# Side-chain recognition between a minibinder and an arsenate reductase

The target was a glutaredoxin-dependent arsenate reductase from a Poribacteria bacterium. Its binding site was a charged surface of loops and short helical stretches, with acidic residues lying beside arginines. The starting binder was a helical protein of 65 residues. All structures and outcomes described here were computed, and none has been tested by experiment.

Target sequence: MAKDWTLYHNPGCSKSRAAMAYLTDEGIDVDVVEYLDAPPTEGDIRNLLGKLGLAVRDIIRDGEDEYDEAGLGDETLSDGALIAAIVKQPILLQRPIIVRGDSAVIGRPTETIDDLR

Starting binder: MRAKIRKLILKYLKRYGVVASEEEIEAIIDEIEPQASGMNTSQLYDLIEDILDDRYYDYYRRKLR

Structure prediction before any mutation:
Amino acid sequence: MAKDWTLYHNPGCSKSRAAMAYLTDEGIDVDVVEYLDAPPTEGDIRNLLGKLGLAVRDIIRDGEDEYDEAGLGDETLSDGALIAAIVKQPILLQRPIIVRGDSAVIGRPTETIDDLR
Amino acid sequence: MRAKIRKLILKYLKRYGVVASEEEIEAIIDEIEPQASGMNTSQLYDLIEDILDDRYYDYYRRKLR
């Protein structure tokens, strides 16, 4: 049976681990994507943005060194340029992201996952 | 280390529209700094986010809904 839930996971991130624990404790069978090792494609990111209902800057971690190094503070950059930057440097992707069907949330705080139930 | 911590705090506050006094910011830095030893930027940013998310839950949740 295809899994209905997907978790974009970084094991080094406390909120991502909390999301995993939440899903496990609720008995939800989740497909885990360790996106630092299996980077999302540009299409994957556009699909996630649609499911989240967010702008690309809402899912970029502006506190990472890679953000400044890529000059992403330039507000004139197109969405395409920003998406390409995430593909190149997946650490820039906000995490965790939990997907169910056509909807997704950022699990910050972890209780936000309840919105998908 | 403190300057880097402050920079990341200020980015968070600006992103989520949170207003905090200089005294409050200094207190947060004091809480983070002892835990920051040996961390790279990504680890430090995660720690800062954890602390600030707990402190400013309503602002953060409102911006991400």

Each candidate was compared with the parent sequence, the best design at that point.

## D54E

Binder Asp54, in helix 3, had no steady contact with the target. With D54E, predicted binding rose, and the candidate became the parent sequence. Glu54 made no steady contact either, leaving the gain unexplained, although glutamate generally suits a helix better than aspartate.

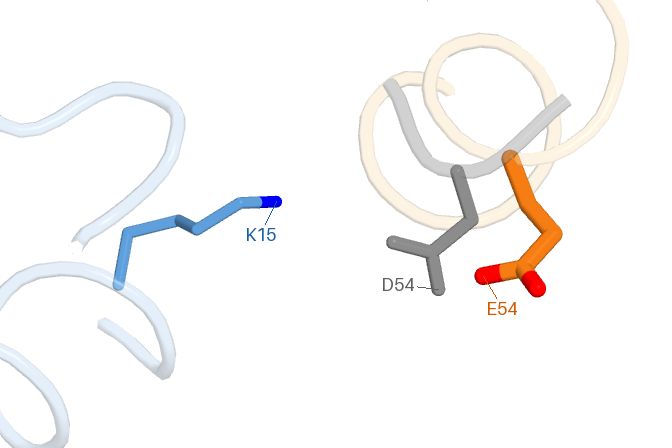
D54E near target Lys15, with the old side chain gray, the new one orange and target residues blue, as in all close-ups. These views use one predicted model apiece and draw its polar contacts as dashes; the text counts only contacts that most of the models share.

## R15I/R65F

Binder Arg15, in helix 1, hydrogen-bonded to the backbone of target Asp58 and Ile60 and formed a salt bridge with Asp62. Binder Arg65, at the chain's end, had no steady partner. The pair was predicted to be strongly destabilizing for binding and was discarded. No reliable pose emerged. Isoleucine cannot donate side-chain hydrogen bonds to backbone carbonyls, a plausible cause, though R65F may have contributed.

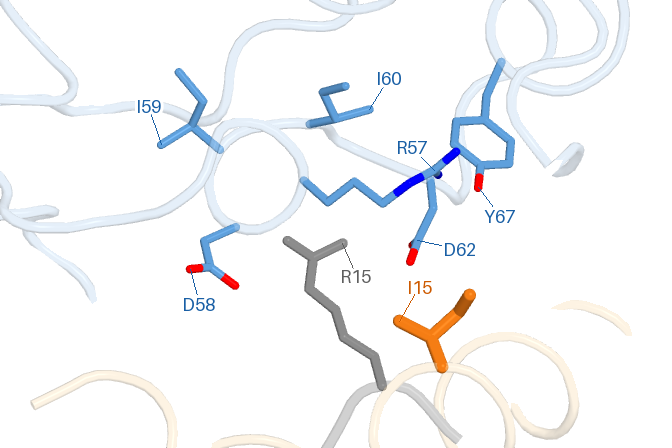
R15I beside target Arg57, Asp58, Ile60 and Asp62.

## L8F/E49K

Binder Leu8, in helix 1, rested on target Gly63, while Glu49, in helix 3, paired with target Arg61 and Arg108. L8F/E49K destabilized the modelled complex and was not kept. Phe8 still lay against Gly63, but Lys49 found no steady partner. The binder shifted, gaining some polar contacts while its Thr41 lost target Asp65. Placing a positive charge near the arginines was the likelier fault.

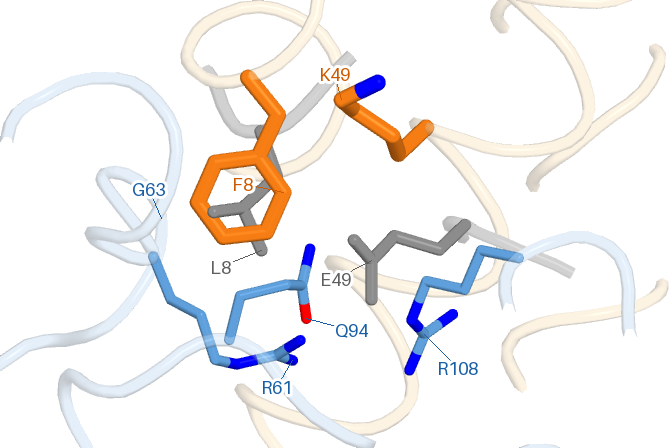
L8F/E49K with target Arg61, Gly63, Gln94 and Arg108.

## L64M

Binder Leu64, in helix 4, made no steady target contact at this stage. L64M left the predicted grip about as it was, and leucine stayed. Methionine was equally unengaged, consistent with a neutral exchange of hydrophobic residues.

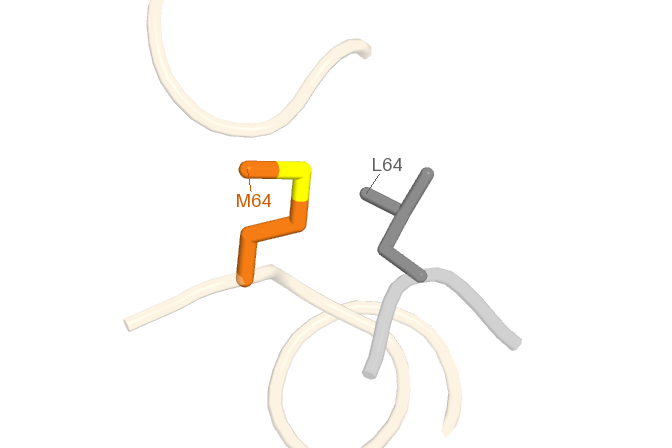
L64M, with the old binder laid onto the new pose and no target residue close enough to draw.

## K11Y/E49Y

Binder Lys11, in helix 1, lay against target Asp62, hydrogen-bonded to its backbone and formed a salt bridge with Asp68. Binder Glu49 bridged target Arg61 and Arg108. Against the parent sequence, K11Y/E49Y ranked far lower for predicted binding and was rejected. The model could not place it confidently, perhaps because two complementary charges had given way to bulky neutral rings.

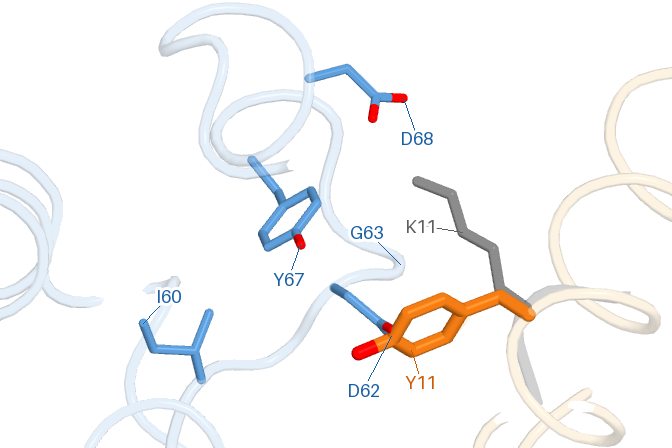
K11Y, laid onto the earlier design's pose, near target Asp62 and Asp68.

## Y45R/D46N

In helix 3, binder Tyr45 covered target Arg61, Gly63 and Glu64 and hydrogen-bonded to Asp62. Its neighbor Asp46 paired with target Arg61 and Arg95. Given Y45R/D46N, predicted binding dropped sharply, and the parent sequence stood. No dependable pose was found. Losing the ring, neutralizing the acid and adding a cation near arginines could each have hurt.

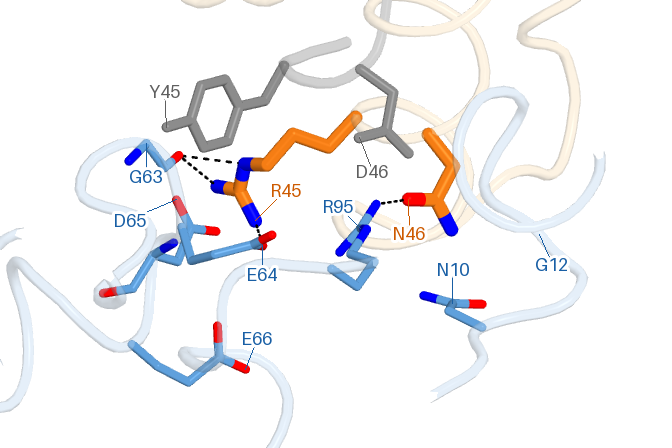
Y45R/D46N with target Gly63, Glu64, Asp65 and Arg95.

## T41L

Binder Thr41, early in helix 3, sat against target Asp65 and hydrogen-bonded to it. The computed verdict on T41L was strongly destabilizing, so threonine remained. The candidate had no well-defined pose. Leucine is larger and lacks a hydroxyl, so it probably suited the carboxylate in neither shape nor polarity.

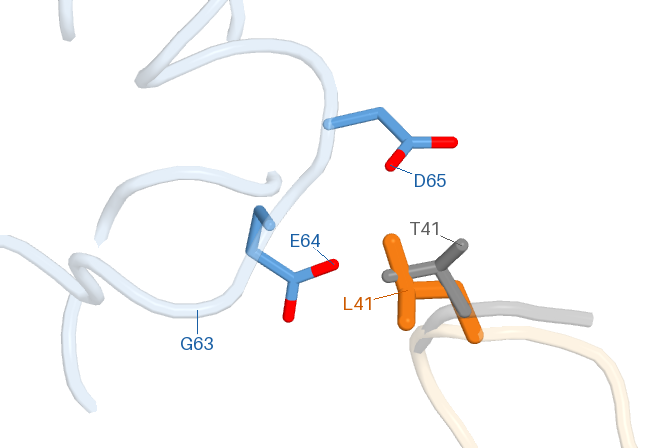
T41L beside target Gly63, Glu64 and Asp65.

## L8I/R15K

Binder Leu8 contacted target Gly63, and binder Arg15 engaged target Asp62 and the backbone of Asp58 and Ile60. L8I/R15K stabilized the predicted complex, and both substitutions were carried forward. Ile8 only grazed Gly63, and Lys15 lightly touched target Arg57, Asp58, Ile60 and Asp62. Binder Glu49 gained a hydrogen bond to target Gln94, while binder Asp53 lost a salt bridge to the target's Lys15. These mixed changes did not clearly explain the gain or identify the substitution responsible.

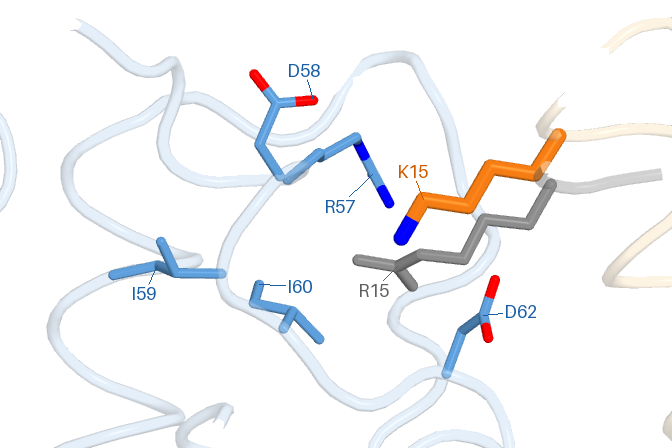
R15K beside target Arg57, Asp58, Ile60 and Asp62.

## K4R/L64K

Binder Lys4, in helix 1, formed a salt bridge with target Asp65, and binder Leu64 now leaned on target Asp58. K4R/L64K greatly loosened the predicted grip and was dropped. Neither new residue held a steady contact. Evidently a positive charge near an acid did not guarantee a salt bridge, and either lost contact might have mattered.

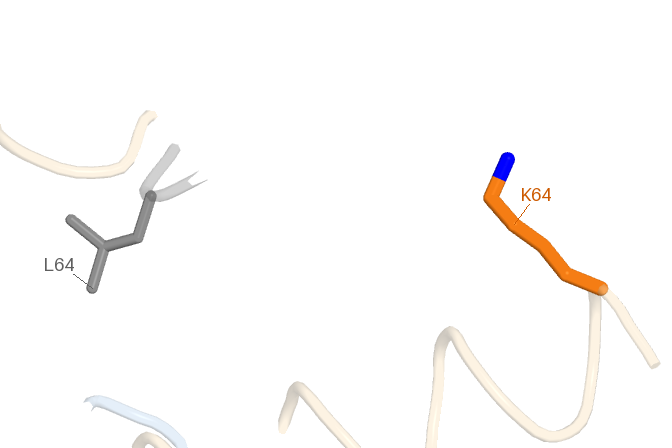
L64K, with the old binder laid onto the new pose and no target residue near enough to show.

## I8L/S37E

Binder Ile8 just brushed target Gly63, and Ser37, in a binder loop, had no steady partner. I8L/S37E ranked below the parent sequence for predicted binding and was set aside. Leu8 regained fuller packing on Gly63, while Glu37 remained unengaged. The contacts did not account for the decline.

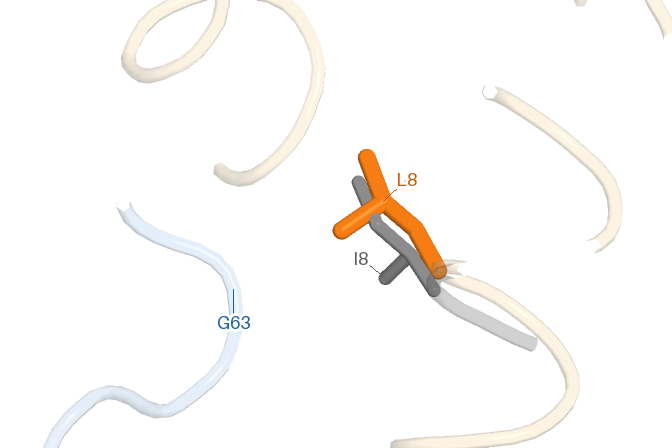
I8L next to target Gly63.

## D53I

Binder Asp53, in helix 3, no longer had a steady target contact. With D53I, predicted binding increased, giving a new parent sequence. Ile53 lightly touched target Arg108 and Pro109. Binder Ser42 gained a backbone hydrogen bond to target Arg61, while binder Glu49 lost its salt bridge to that arginine. A nonpolar group may have suited the proline and the aliphatic stem of Arg108 better than an unpaired acid did.

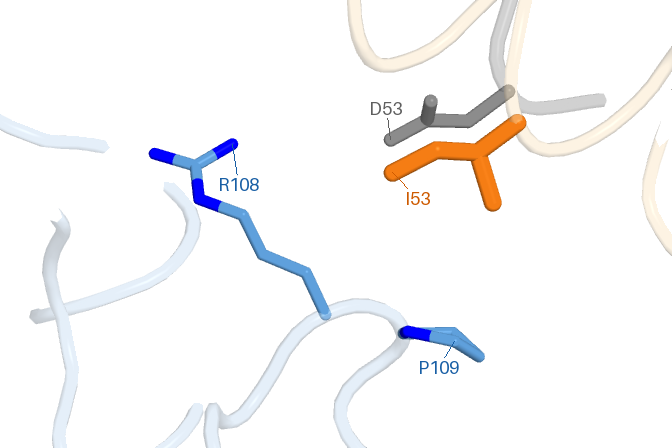
D53I near target Arg108 and Pro109.

## E49M/L64Y

Binder Glu49 engaged target Gln94 and Arg108, and binder Leu64 packed against target Leu54 and Asp58. E49M/L64Y was judged highly destabilizing in the model and was not adopted. Met49 kept only a faint contact with Gln94. Tyr64 preserved the packing and added a hydrogen bond to the Asp58 backbone, which pointed to the missing carboxylate as the more probable cause.

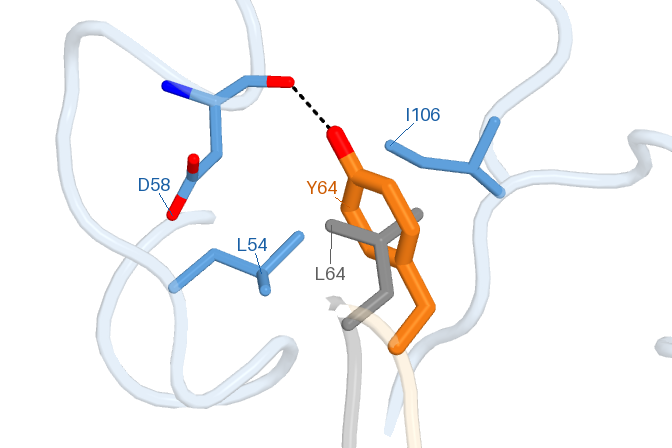
L64Y with target Leu54, Asp58 and Ile106.

## D50T

Binder Asp50, in helix 3, lay against the target's Lys15 and formed salt bridges with it and Arg108. D50T made the computed complex less stable, so aspartate was retained. Thr50 scarcely reached that lysine. A neutral hydroxyl presumably could not replace an acid shared between two cations.

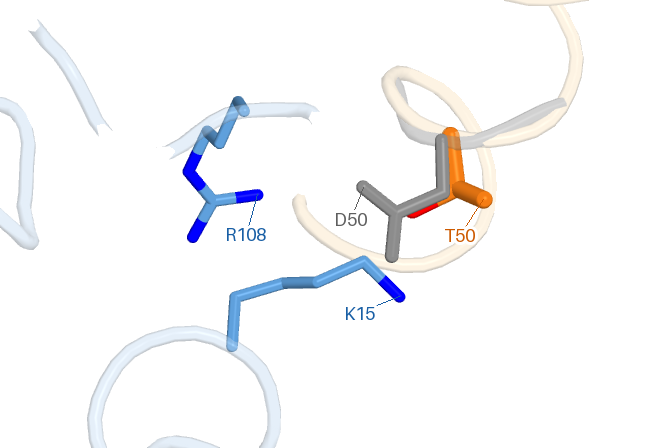
D50T with target Lys15 and Arg108.

## K15Q/E49V

The binder's Lys15 hydrogen-bonded to the backbone of target Arg57, and its Glu49 held target Gln94 and Arg108. K15Q/E49V weakened the expected grip severely and was abandoned. No trustworthy pose resulted. Both substitutions removed a charge that appeared to suit its surroundings, and their effects could not be separated.

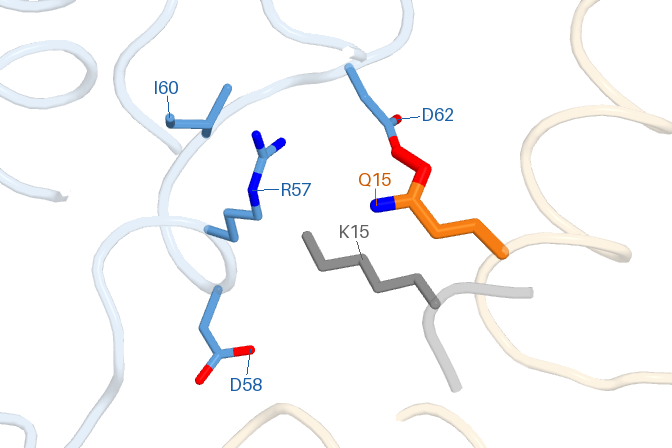
K15Q beside target Arg57, Asp58, Ile60 and Asp62.

## Y45F/K63R

Binder Tyr45 rested on target Arg61 and Gly63 and hydrogen-bonded to Asp62. Binder Lys63, in helix 4, paired with target Asp58. Y45F/K63R outranked the parent sequence for predicted binding and replaced it. Phe45 kept the packing without the hydrogen bond, and Arg63 kept the salt bridge. The tyrosine hydroxyl thus seemed dispensable, though neither substitution could be credited alone.

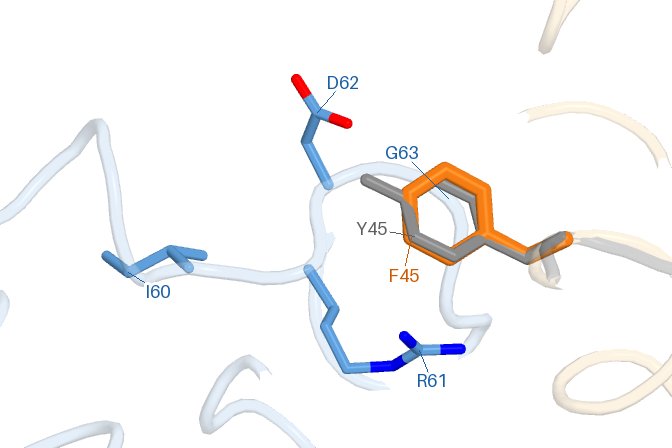
Y45F against target Ile60, Arg61, Asp62 and Gly63.

## E49G

Binder Glu49 still hydrogen-bonded to target Gln94 and paired with Arg108. With E49G, predicted binding fell steeply, and glutamate stayed. Gly49 had no steady contact. Binder Asp50 also lost target Arg108, binder Tyr57 left target Pro109, and binder Lys15 traded the target's Arg57 backbone for Asp62. Glycine may have weakened the helix, but every replacement tried here removed the carboxylate and came with a predicted loss, suggesting that the acid mattered.

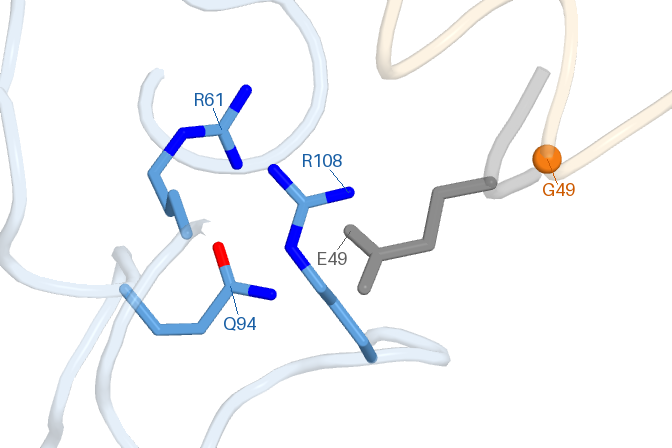
E49G with target Arg61, Gln94 and Arg108.

## S42A

Binder Ser42, in helix 3, hydrogen-bonded to target Glu64 and, through a backbone interaction, to Arg61. S42A was predicted to destabilize the complex greatly and was not retained. The binder's placement became uncertain. Since alanine lacks only the hydroxyl, the bond to Glu64 was probably an important anchor.

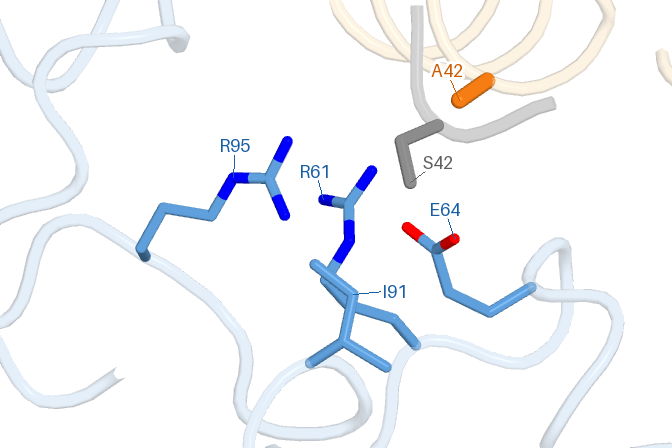
S42A with target Arg61, Glu64, Ile91 and Arg95.

## The resulting design and the target's preferences

The best design carried L8I/R15K/Y45F/D53I/D54E/K63R. It ranked far above the starting binder for predicted binding, with a confidently modelled interface.

Final binder: MRAKIRKIILKYLKKYGVVASEEEIEAIIDEIEPQASGMNTSQLFDLIEDILIERYYDYYRRRLR

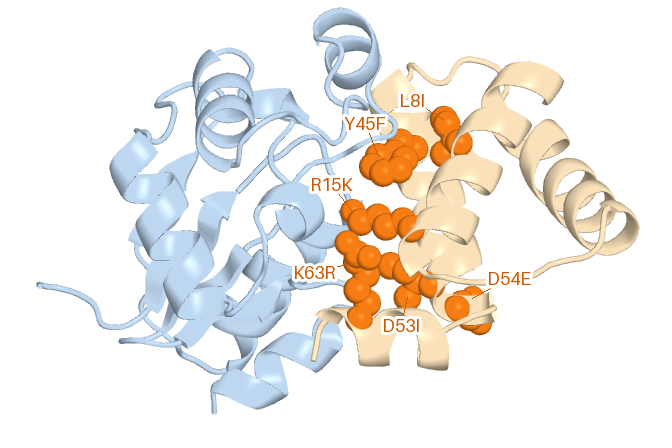
The final complex, with the target pale blue, the binder pale orange and side chains that differ from the start as orange spheres.

The predictions favored a binder whose helix 3 carried the core of the interface. Small hydroxyl residues, Thr41 and Ser42, met target Asp65 and Glu64, and an aromatic ring at binder position 45 covered target Arg61 and Gly63. Binder Asp46, Glu49 and Asp50 supplied acids to the cluster of target Arg61, Arg95, Arg108 and Lys15. Just beyond them, isoleucine was preferred to aspartate at binder position 53. Single substitutions gave the clearest evidence at positions 41, 42, 49, 50 and 53.

The flanking roles were less firmly established. Binder Lys4, Lys11, Lys15 and Arg63 offered positive charge to target Asp65, Asp68, the Arg57 backbone and Asp58, respectively. Binder Tyr57, Tyr60 and Leu64 packed against target Pro109, Arg108 and Leu54. The changes to avoid, on these predictions, were removing the hydroxyls at binder positions 41 and 42, neutralizing or reversing the acids facing the target's arginines, and probably stripping positive charge from helix 1.